Side-chain edits in a nanobody designed against a DUF2141 protein

The target was a DUF2141 domain-containing protein from Flavobacteriales. Its site was a largely hydrophobic surface formed by strands and neighbouring loops.

Target sequence: MFSGYSQSIKNKHSLNITVTNFKNTKGSLRVCITDQKNNFLKDCLFSQIVSIEDDNVSLSFENLKNGTYAVSVYHDENNNGILETSGLFGFPSEPFGFSKNPSVRFGPPSFKKSAIIVNNDKNITIKLN

Starting nanobody: QVQLVESGGGLVQAGGSLRLSCAASGRTSSILRMGWFRQAPGKEREFVAAISWSGGTTYYADSVKGRFTISRDNAKNTVYLQMNSLKPEDTAVYYCAAKLRIPEDASPFDWGVYWGQGTQVTVSS

Modelled complex:
Amino acid sequence: MFSGYSQSIKNKHSLNITVTNFKNTKGSLRVCITDQKNNFLKDCLFSQIVSIEDDNVSLSFENLKNGTYAVSVYHDENNNGILETSGLFGFPSEPFGFSKNPSVRFGPPSFKKSAIIVNNDKNITIKLN
Amino acid sequence: QVQLVESGGGLVQAGGSLRLSCAASGRTSSILRMGWFRQAPGKEREFVAAISWSGGTTYYADSVKGRFTISRDNAKNTVYLQMNSLKPEDTAVYYCAAKLRIPEDASPFDWGVYWGQGTQVTVSS
């Protein structure tokens, strides 16, 4: 359960996100934003599920107060709410991405490498891996 | 969490042999399998070999079958890769990987895979 989600103390800024590099338009894009290192990749401050109409998806998180945020996304191709994995080591088989497009060569990135400072309206692009 | 330390890389002439080792420390009781990946310059990382911790089932990429042998010593939390009949195309950084059991409350981005820092293998013609 999100604490203080829709009742951010201040309605300050929009974070506009464009997600690119879709392999197909099946299923949906699942989007999670968090403002805390300890919740990164575990819990969302806010989240969205967005339909994929073409090879780009645009979405916004509104009313974000000044702060540091990280965004994680994955293309949930079969709409089961799970990042699918495959193979002997269980690597992700569905596309995923993070704000700032950090390296994912050795697993998911840190909050610090993904974090963006929101102190005005922001536009970011996340490329799916 | 687990730390992996590779050793045994080096320079060898074509047709030669090397033996790689990878020792795991930390939360080793959760290891499900261990294995080796490699990455040549300008290429994507590719699977080489793996071994299940329980049962000892082995897996090999087609390009190394018959030449490489993976084995394990569970008491030492160590896997070995015996590389025979080495070819110049085997030149790469070899990475040890461990797949650990994932906690039931893990996020979708916790793949349970840990990596070593890599060891260079260079095969000269």

The nanobody's third complementarity-determining region (CDR3) reached target strand residues including Tyr74, Phe96 and Phe98, while its framework and CDRs shared the target loop bearing Leu88, Phe89 and Phe91. Numbering is sequential along each chain rather than following an antibody scheme. All structures and effects on binding were computed, not measured. Each trial edited the parent sequence, meaning the best nanobody so far.

1. The edits were serine 30 to glycine and arginine 33 to lysine in CDR1, and proline 103 to arginine in CDR3. Only Arg33 had steady contacts, lying against target Leu88 and Phe89 and hydrogen-bonding to the Leu88 backbone. Predicted binding was essentially unchanged, and the parent sequence was kept. Lys33 reproduced these contacts, suggesting that either long, positively charged side chain could serve.

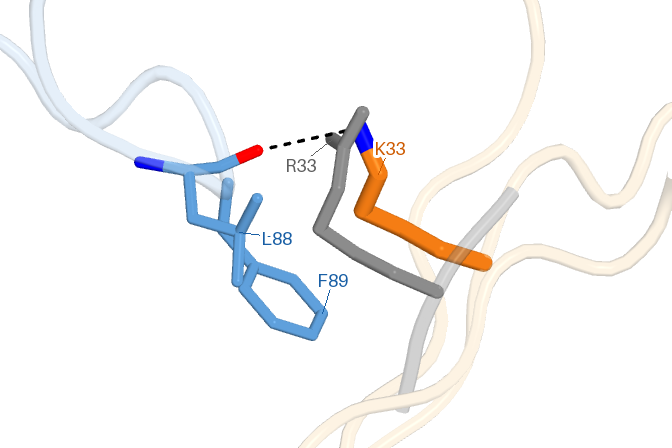
Arginine 33 to lysine beside target Leu88 and Phe89, with the old side chain gray, the new one orange and target residues blue. Each close-up shows one of several predicted models, with close polar atoms joined by dashes; the text counts only contacts that most of the models share.

2. This trial changed arginine 33 to tryptophan and arginine 101 to lysine. Arg33 had bonded to the target Leu88 backbone, whereas Arg101 in CDR3 had no lasting contact. The variant ranked worse. It could not be placed reliably on the target, perhaps because a rigid indole could not reach the backbone as flexible arginine had.

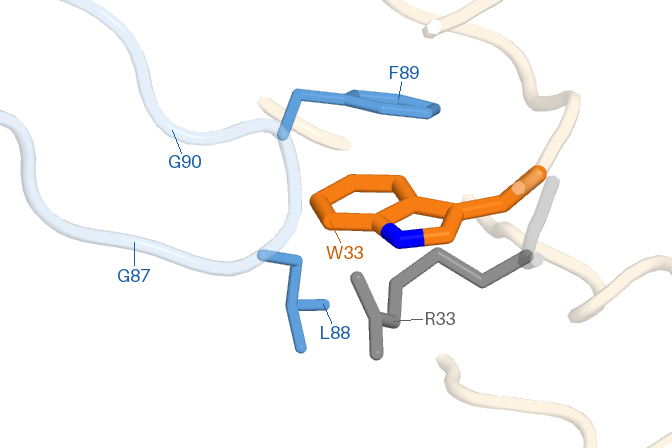
Arginine 33 to tryptophan, with target Leu88, Phe89 and Gly90.

3. Tyrosine 59 to phenylalanine in CDR2 was paired with alanine 98 to lysine in CDR3. Tyr59 had rested on target Leu88, and Ala98 had only grazed target Phe89. The predicted effect was neutral. Both contacts persisted, so the tyrosine hydroxyl appeared dispensable. Elsewhere, CDR3 gained contacts with target Leu41 and Lys42, possibly offsetting framework contacts lost at target Arg105 and Phe106.

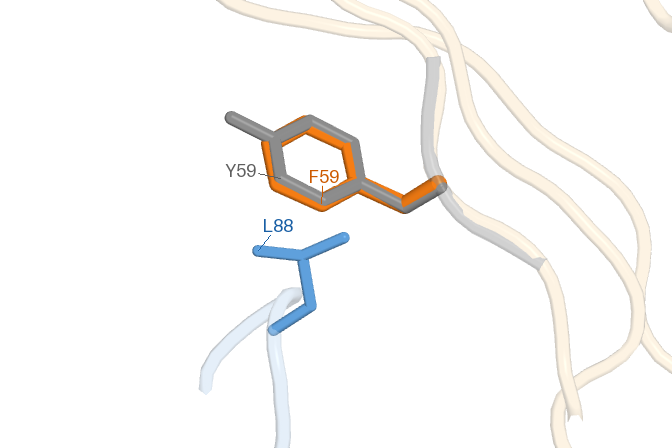
Tyrosine 59 to phenylalanine beside target Leu88, with the old binder superimposed on the new pose.

4. The edits were serine 29 to phenylalanine, arginine 33 to tyrosine and, in CDR2, glycine 55 to serine. Of the old residues, only Arg33 had consistently touched the target, at Leu88 and Phe89. Predicted binding was weaker, and no dependable pose emerged. As with tryptophan, an aromatic ring may have been a poor substitute at position 33, although the other edits could have contributed.

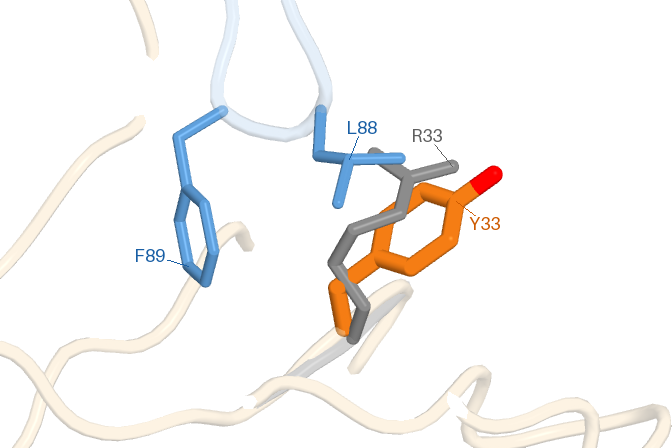
Arginine 33 to tyrosine near target Leu88 and Phe89, with the variant superimposed on the parent pose.

5. This trial combined tyrosine 59 to arginine with two CDR3 edits, alanine 97 to methionine and tryptophan 111 to tyrosine. Tyr59 had touched target Leu88, Ala97 target Phe89, and Trp111 target Pro92, Phe96, Gly107 and Pro108. The predicted effect was negative, and the new contacts were uncertain. Prolines stack well on broad aromatic faces, so shrinking the ring at 111 was one plausible cause.

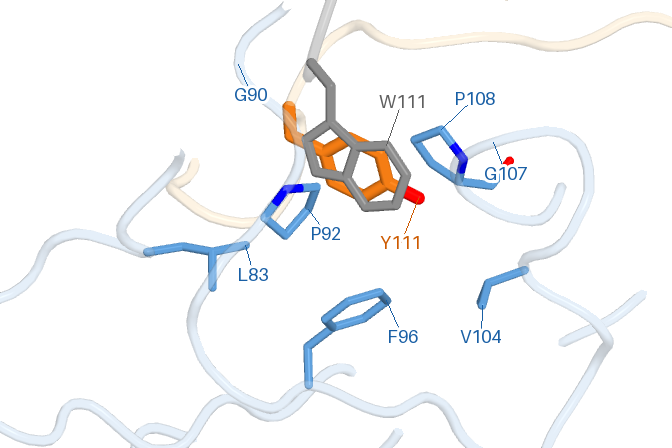
Tryptophan 111 to tyrosine among target Pro92, Phe96, Gly107 and Pro108.

6. Tryptophan 111 to leucine was tried with valine 113 to methionine. Trp111 had covered the target patch around Pro92 and Phe96, while Val113, also in CDR3, had met target Phe89 and Phe91. The variant was predicted to bind more weakly and had no well-defined pose. Both replacements were hydrophobic, which suggested that shape mattered at one or both positions.

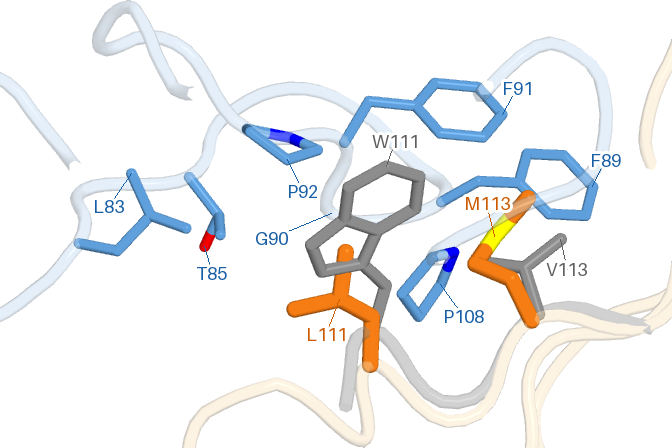
Tryptophan 111 to leucine and valine 113 to methionine, overlaid on the parent pose near target Phe89, Phe91 and Pro92.

7. The edits were arginine 33 to threonine, proline 108 to aspartate and valine 113 to isoleucine. Arg33 and Val113 had contacted the target's Phe89 loop, and the nanobody's Pro108 had lain against target Tyr74. This combination ranked worse, with its placement unresolved. Threonine may have been too short to reach the target backbone, or aspartate costly to bury against a largely nonpolar surface.

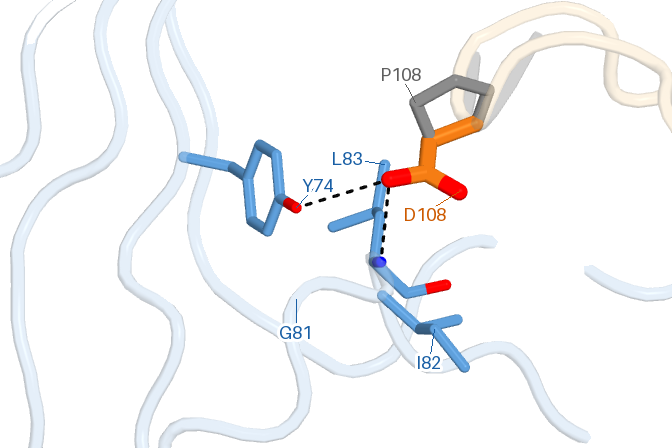
Nanobody proline 108 to aspartate, with target Tyr74, Ile82 and Leu83.

8. Arginine 33 to leucine accompanied serine 107 to glycine and tryptophan 111 to phenylalanine. Arg33 and the CDR3 residue Ser107 had hydrogen-bonded to the target backbone at Leu88 and Leu41, respectively, and Trp111 had lain against target Pro92 and Pro108. Predicted binding weakened. No trustworthy pose was obtained, but removing either side-chain hydrogen bond or reducing the aromatic surface could have been responsible.

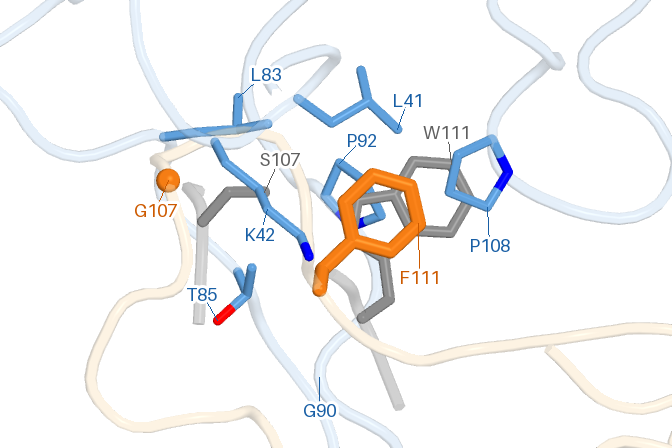
Tryptophan 111 to phenylalanine and serine 107 to glycine, with target Leu41, Pro92 and Pro108.

9. This trial changed methionine 34 to arginine in CDR1, alanine 97 to glutamine and alanine 98 to isoleucine. Ala97 had sat against target Phe89, which the other two only brushed. The predicted effect was negative, and the contacts were too uncertain to explain it. Residue 34 usually points into a nanobody's core, so a charge there might have disturbed the fold.

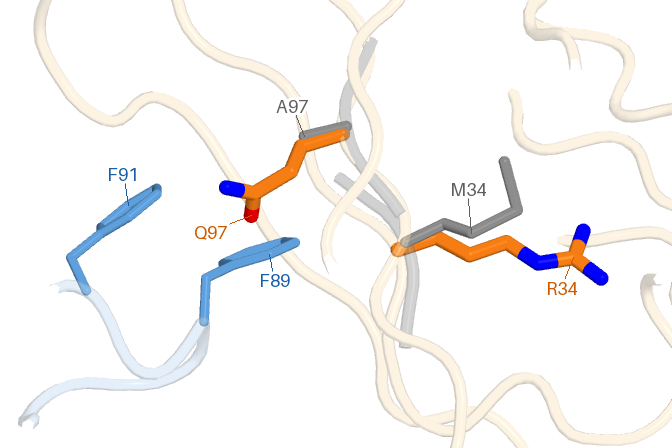
Alanine 97 to glutamine and methionine 34 to arginine, overlaid on the parent pose beside target Phe89 and Phe91.

10. The edits were tyrosine 59 to lysine, alanine 97 to asparagine and serine 107 to glycine. The old residues had touched target Leu88, Phe89 and Leu41, respectively. The variant ranked worse and lacked a reliable pose. Glycine may have loosened CDR3, or a polar amide may have suited target Phe89 poorly, but no edit was tested alone.

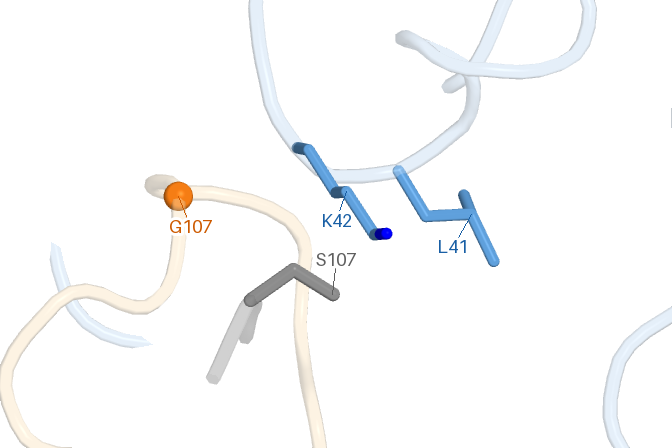
Serine 107 to glycine beside target Leu41 and Lys42.

11. Glycine 35 to valine in CDR1 was paired with valine 113 to isoleucine. Gly35 had made marginal contact with target Phe89, and Val113 had pressed against target Phe89 and Phe91. Predicted binding was weaker, with no clear arrangement of the complex. A side chain at 35 might have taken up space needed by target Phe89, though the two edits were not separated.

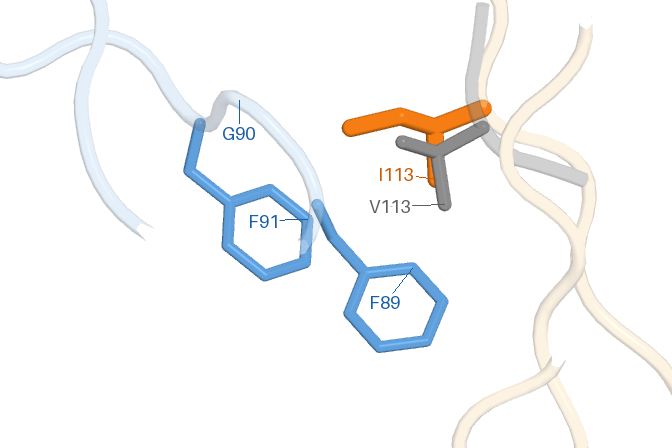
Valine 113 to isoleucine, overlaid on the parent pose near target Phe89, Gly90 and Phe91.

12. This trial combined glycine 35 to glutamine, tyrosine 59 to tryptophan and phenylalanine 109 to isoleucine. Gly35 had bordered target Phe89, and Tyr59 target Leu88. Phe109 in CDR3 had occupied a pocket lined by target Leu41, Ser72, Val73, Tyr74, Leu83, Phe96 and Phe98. The variant was predicted to bind more weakly. Its pose was doubtful, but underfilling that pocket and crowding at position 35 were both plausible causes.

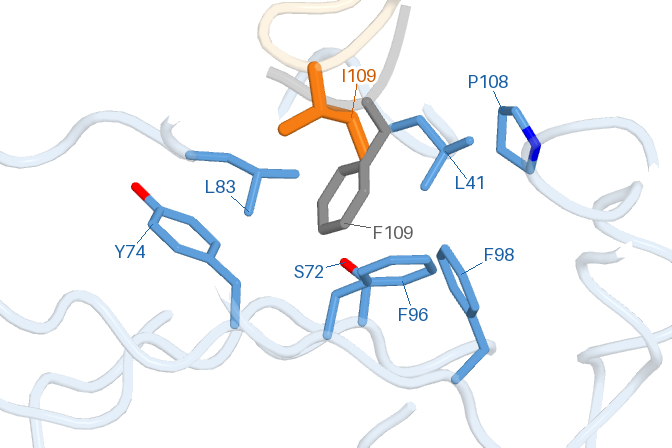
Phenylalanine 109 to isoleucine, overlaid on the parent pose among target Leu41, Tyr74, Phe96 and Phe98.

13. The edits, both in CDR3, were lysine 99 to leucine and serine 107 to asparagine. Lys99 had lain against target Phe89 and hydrogen-bonded to its backbone, and Ser107 had done the same at target Leu41. The pair ranked worse. Without a credible pose the cause stayed open, although the longer asparagine may have fitted poorly so close to the target backbone.

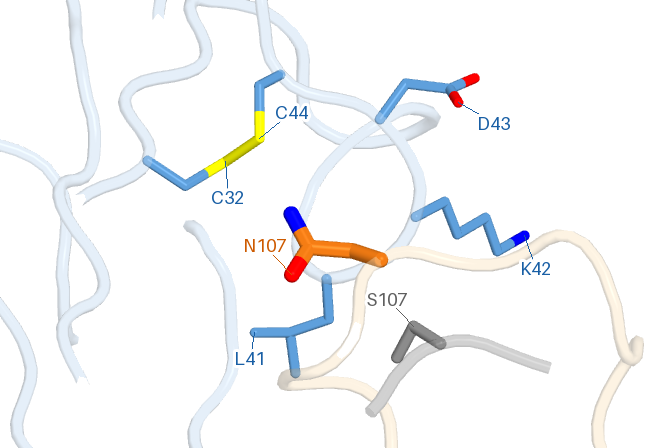
Serine 107 to asparagine, with target Leu41, Lys42 and Asp43.

14. Lysine 99 to tyrosine and serine 107 to threonine replaced the same partners of target Phe89 and Leu41. Predicted binding stayed about level. Thr107 kept the backbone hydrogen bond and touched target Leu41 and Lys42. Tyr99 lacked lysine's hydrogen bond but lay against target Phe89 and Gly90, while the nanobody's Arg33 lost contact with that phenylalanine. The new packing may have balanced these losses.

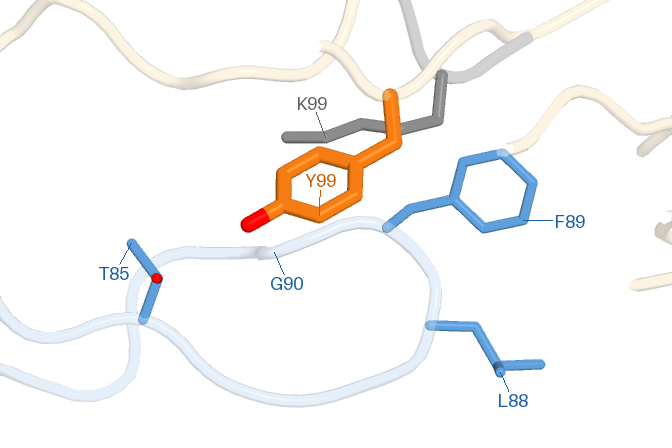
Lysine 99 to tyrosine beside target Leu88, Phe89 and Gly90.

15. This trial changed alanine 97 to aspartate and lysine 99 to tryptophan, both at positions that had contacted target Phe89. The variant ranked about the same as the parent sequence, which remained the starting nanobody. Its pose differed: Asp97 had no stable contact, and Trp99 met target Phe91, Gly107 and Pro108. New aromatic packing may have compensated, so the result did not show that aspartate suited the original pose.

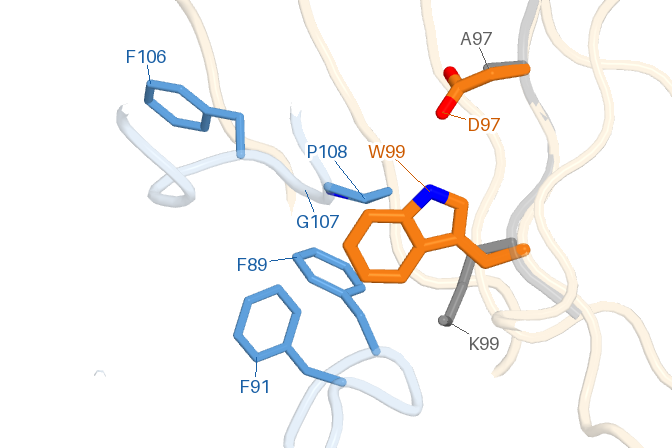
Lysine 99 to tryptophan and alanine 97 to aspartate near target Phe89, Phe91 and Pro108, with the old binder superimposed on the new pose.

16. Serine 107 to threonine was combined with phenylalanine 109 to serine. Ser107 had bonded to target Leu41, and Phe109 had sat in the adjoining pocket. The predicted effect was negative, and the complex was poorly defined. Because Thr107 had been tolerated in trial 14, the likelier cause was the small, polar serine leaving a hydrophobic pocket empty.

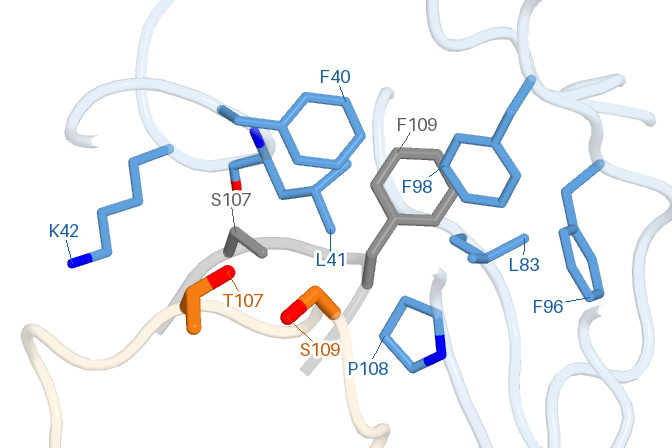
Phenylalanine 109 to serine and serine 107 to threonine, overlaid on the parent pose near target Leu41, Phe96 and Phe98.

17. The edits were phenylalanine 109 to tryptophan and valine 113 to isoleucine. Phe109 had occupied the pocket around target Tyr74, Phe96 and Phe98, and Val113 had touched target Phe89 and Phe91. Predicted binding was far stronger, and the variant became the parent sequence. Trp109 kept the pocket contacts and also reached target Pro108, Ile113 retained valine's partners, and the nanobody's Ser107 lost its packing against target Leu41. The larger ring probably filled the pocket more completely. Ile113 had appeared in two variants that ranked worse, but a contribution here could not be excluded.

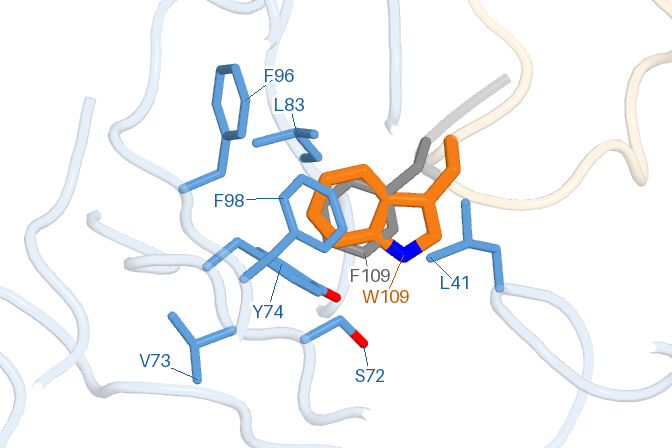
Phenylalanine 109 to tryptophan among target Leu41, Tyr74, Leu83, Phe96 and Phe98.

18. This trial changed leucine 32 to isoleucine, tyrosine 59 to lysine and proline 108 to methionine. Leu32 in CDR1 had no persistent contact, Tyr59 had rested on target Leu88, and the new parent's Pro108 had only skimmed target Tyr74 and Leu83. The variant was predicted to bind more tightly, and all three edits were kept. Met108 settled against target Tyr74, Ile82 and Leu83, Lys59 still touched target Leu88, and Ile32 gained no steady partner. The flexible, nonpolar methionine was the most likely contributor, although it was not tested alone.

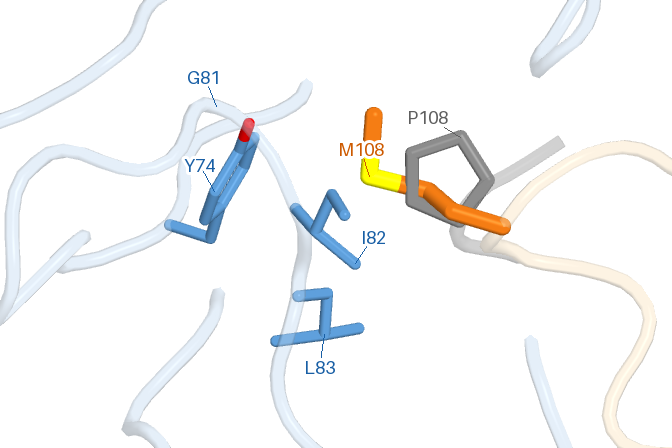
Nanobody proline 108 to methionine, with target Tyr74, Gly81, Ile82 and Leu83.

The best design came from trial 18 and carried Ile32, Lys59, Met108, Trp109 and Ile113. It ranked far better than the starting nanobody, and its interface was predicted with moderate confidence.

Final nanobody: QVQLVESGGGLVQAGGSLRLSCAASGRTSSIIRMGWFRQAPGKEREFVAAISWSGGTTKYADSVKGRFTISRDNAKNTVYLQMNSLKPEDTAVYYCAAKLRIPEDASMWDWGIYWGQGTQVTVSS

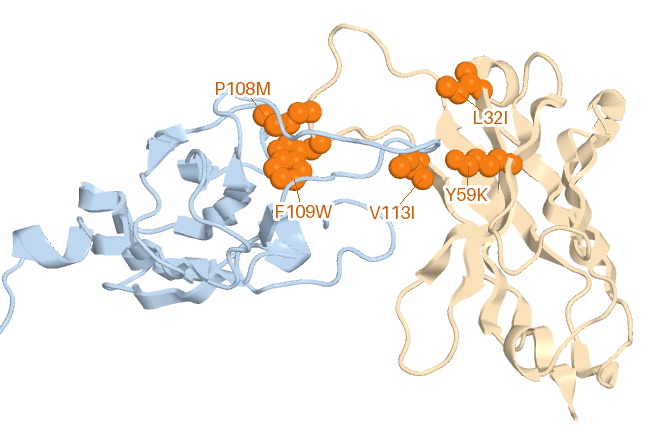
The final complex, with the target pale blue, the nanobody pale orange and side chains that differ from the start as orange spheres.

Overall, the predictions favored large hydrophobic side chains in CDR3: tryptophan at 109 in the pocket around target Tyr74, Phe96 and Phe98, methionine at 108 beside target Ile82 and Leu83, and tryptophan at 111 against target Pro92 and Pro108. Around the target's Leu88, Phe89 and Phe91, they favored arginine or lysine at 33 for a backbone hydrogen bond, and valine or isoleucine at 113 for packing. Serine or threonine at 107 supplied another backbone hydrogen bond, at target Leu41. The unedited framework contributed Phe37, Phe47 and Trp115 against the target's Phe89 loop, and Gln39, Arg45 and Tyr95 at target Arg105.

Nanobody positions 59 and 99 accepted lysine or an aromatic residue in some combinations. Since edits always came in groups, preferences at single positions remained inferences. With that limit, the predictions favored avoiding smaller side chains at 109 and 111, uncharged replacements at 33, added bulk at 35, aspartate at 108, and glycine or asparagine at 107.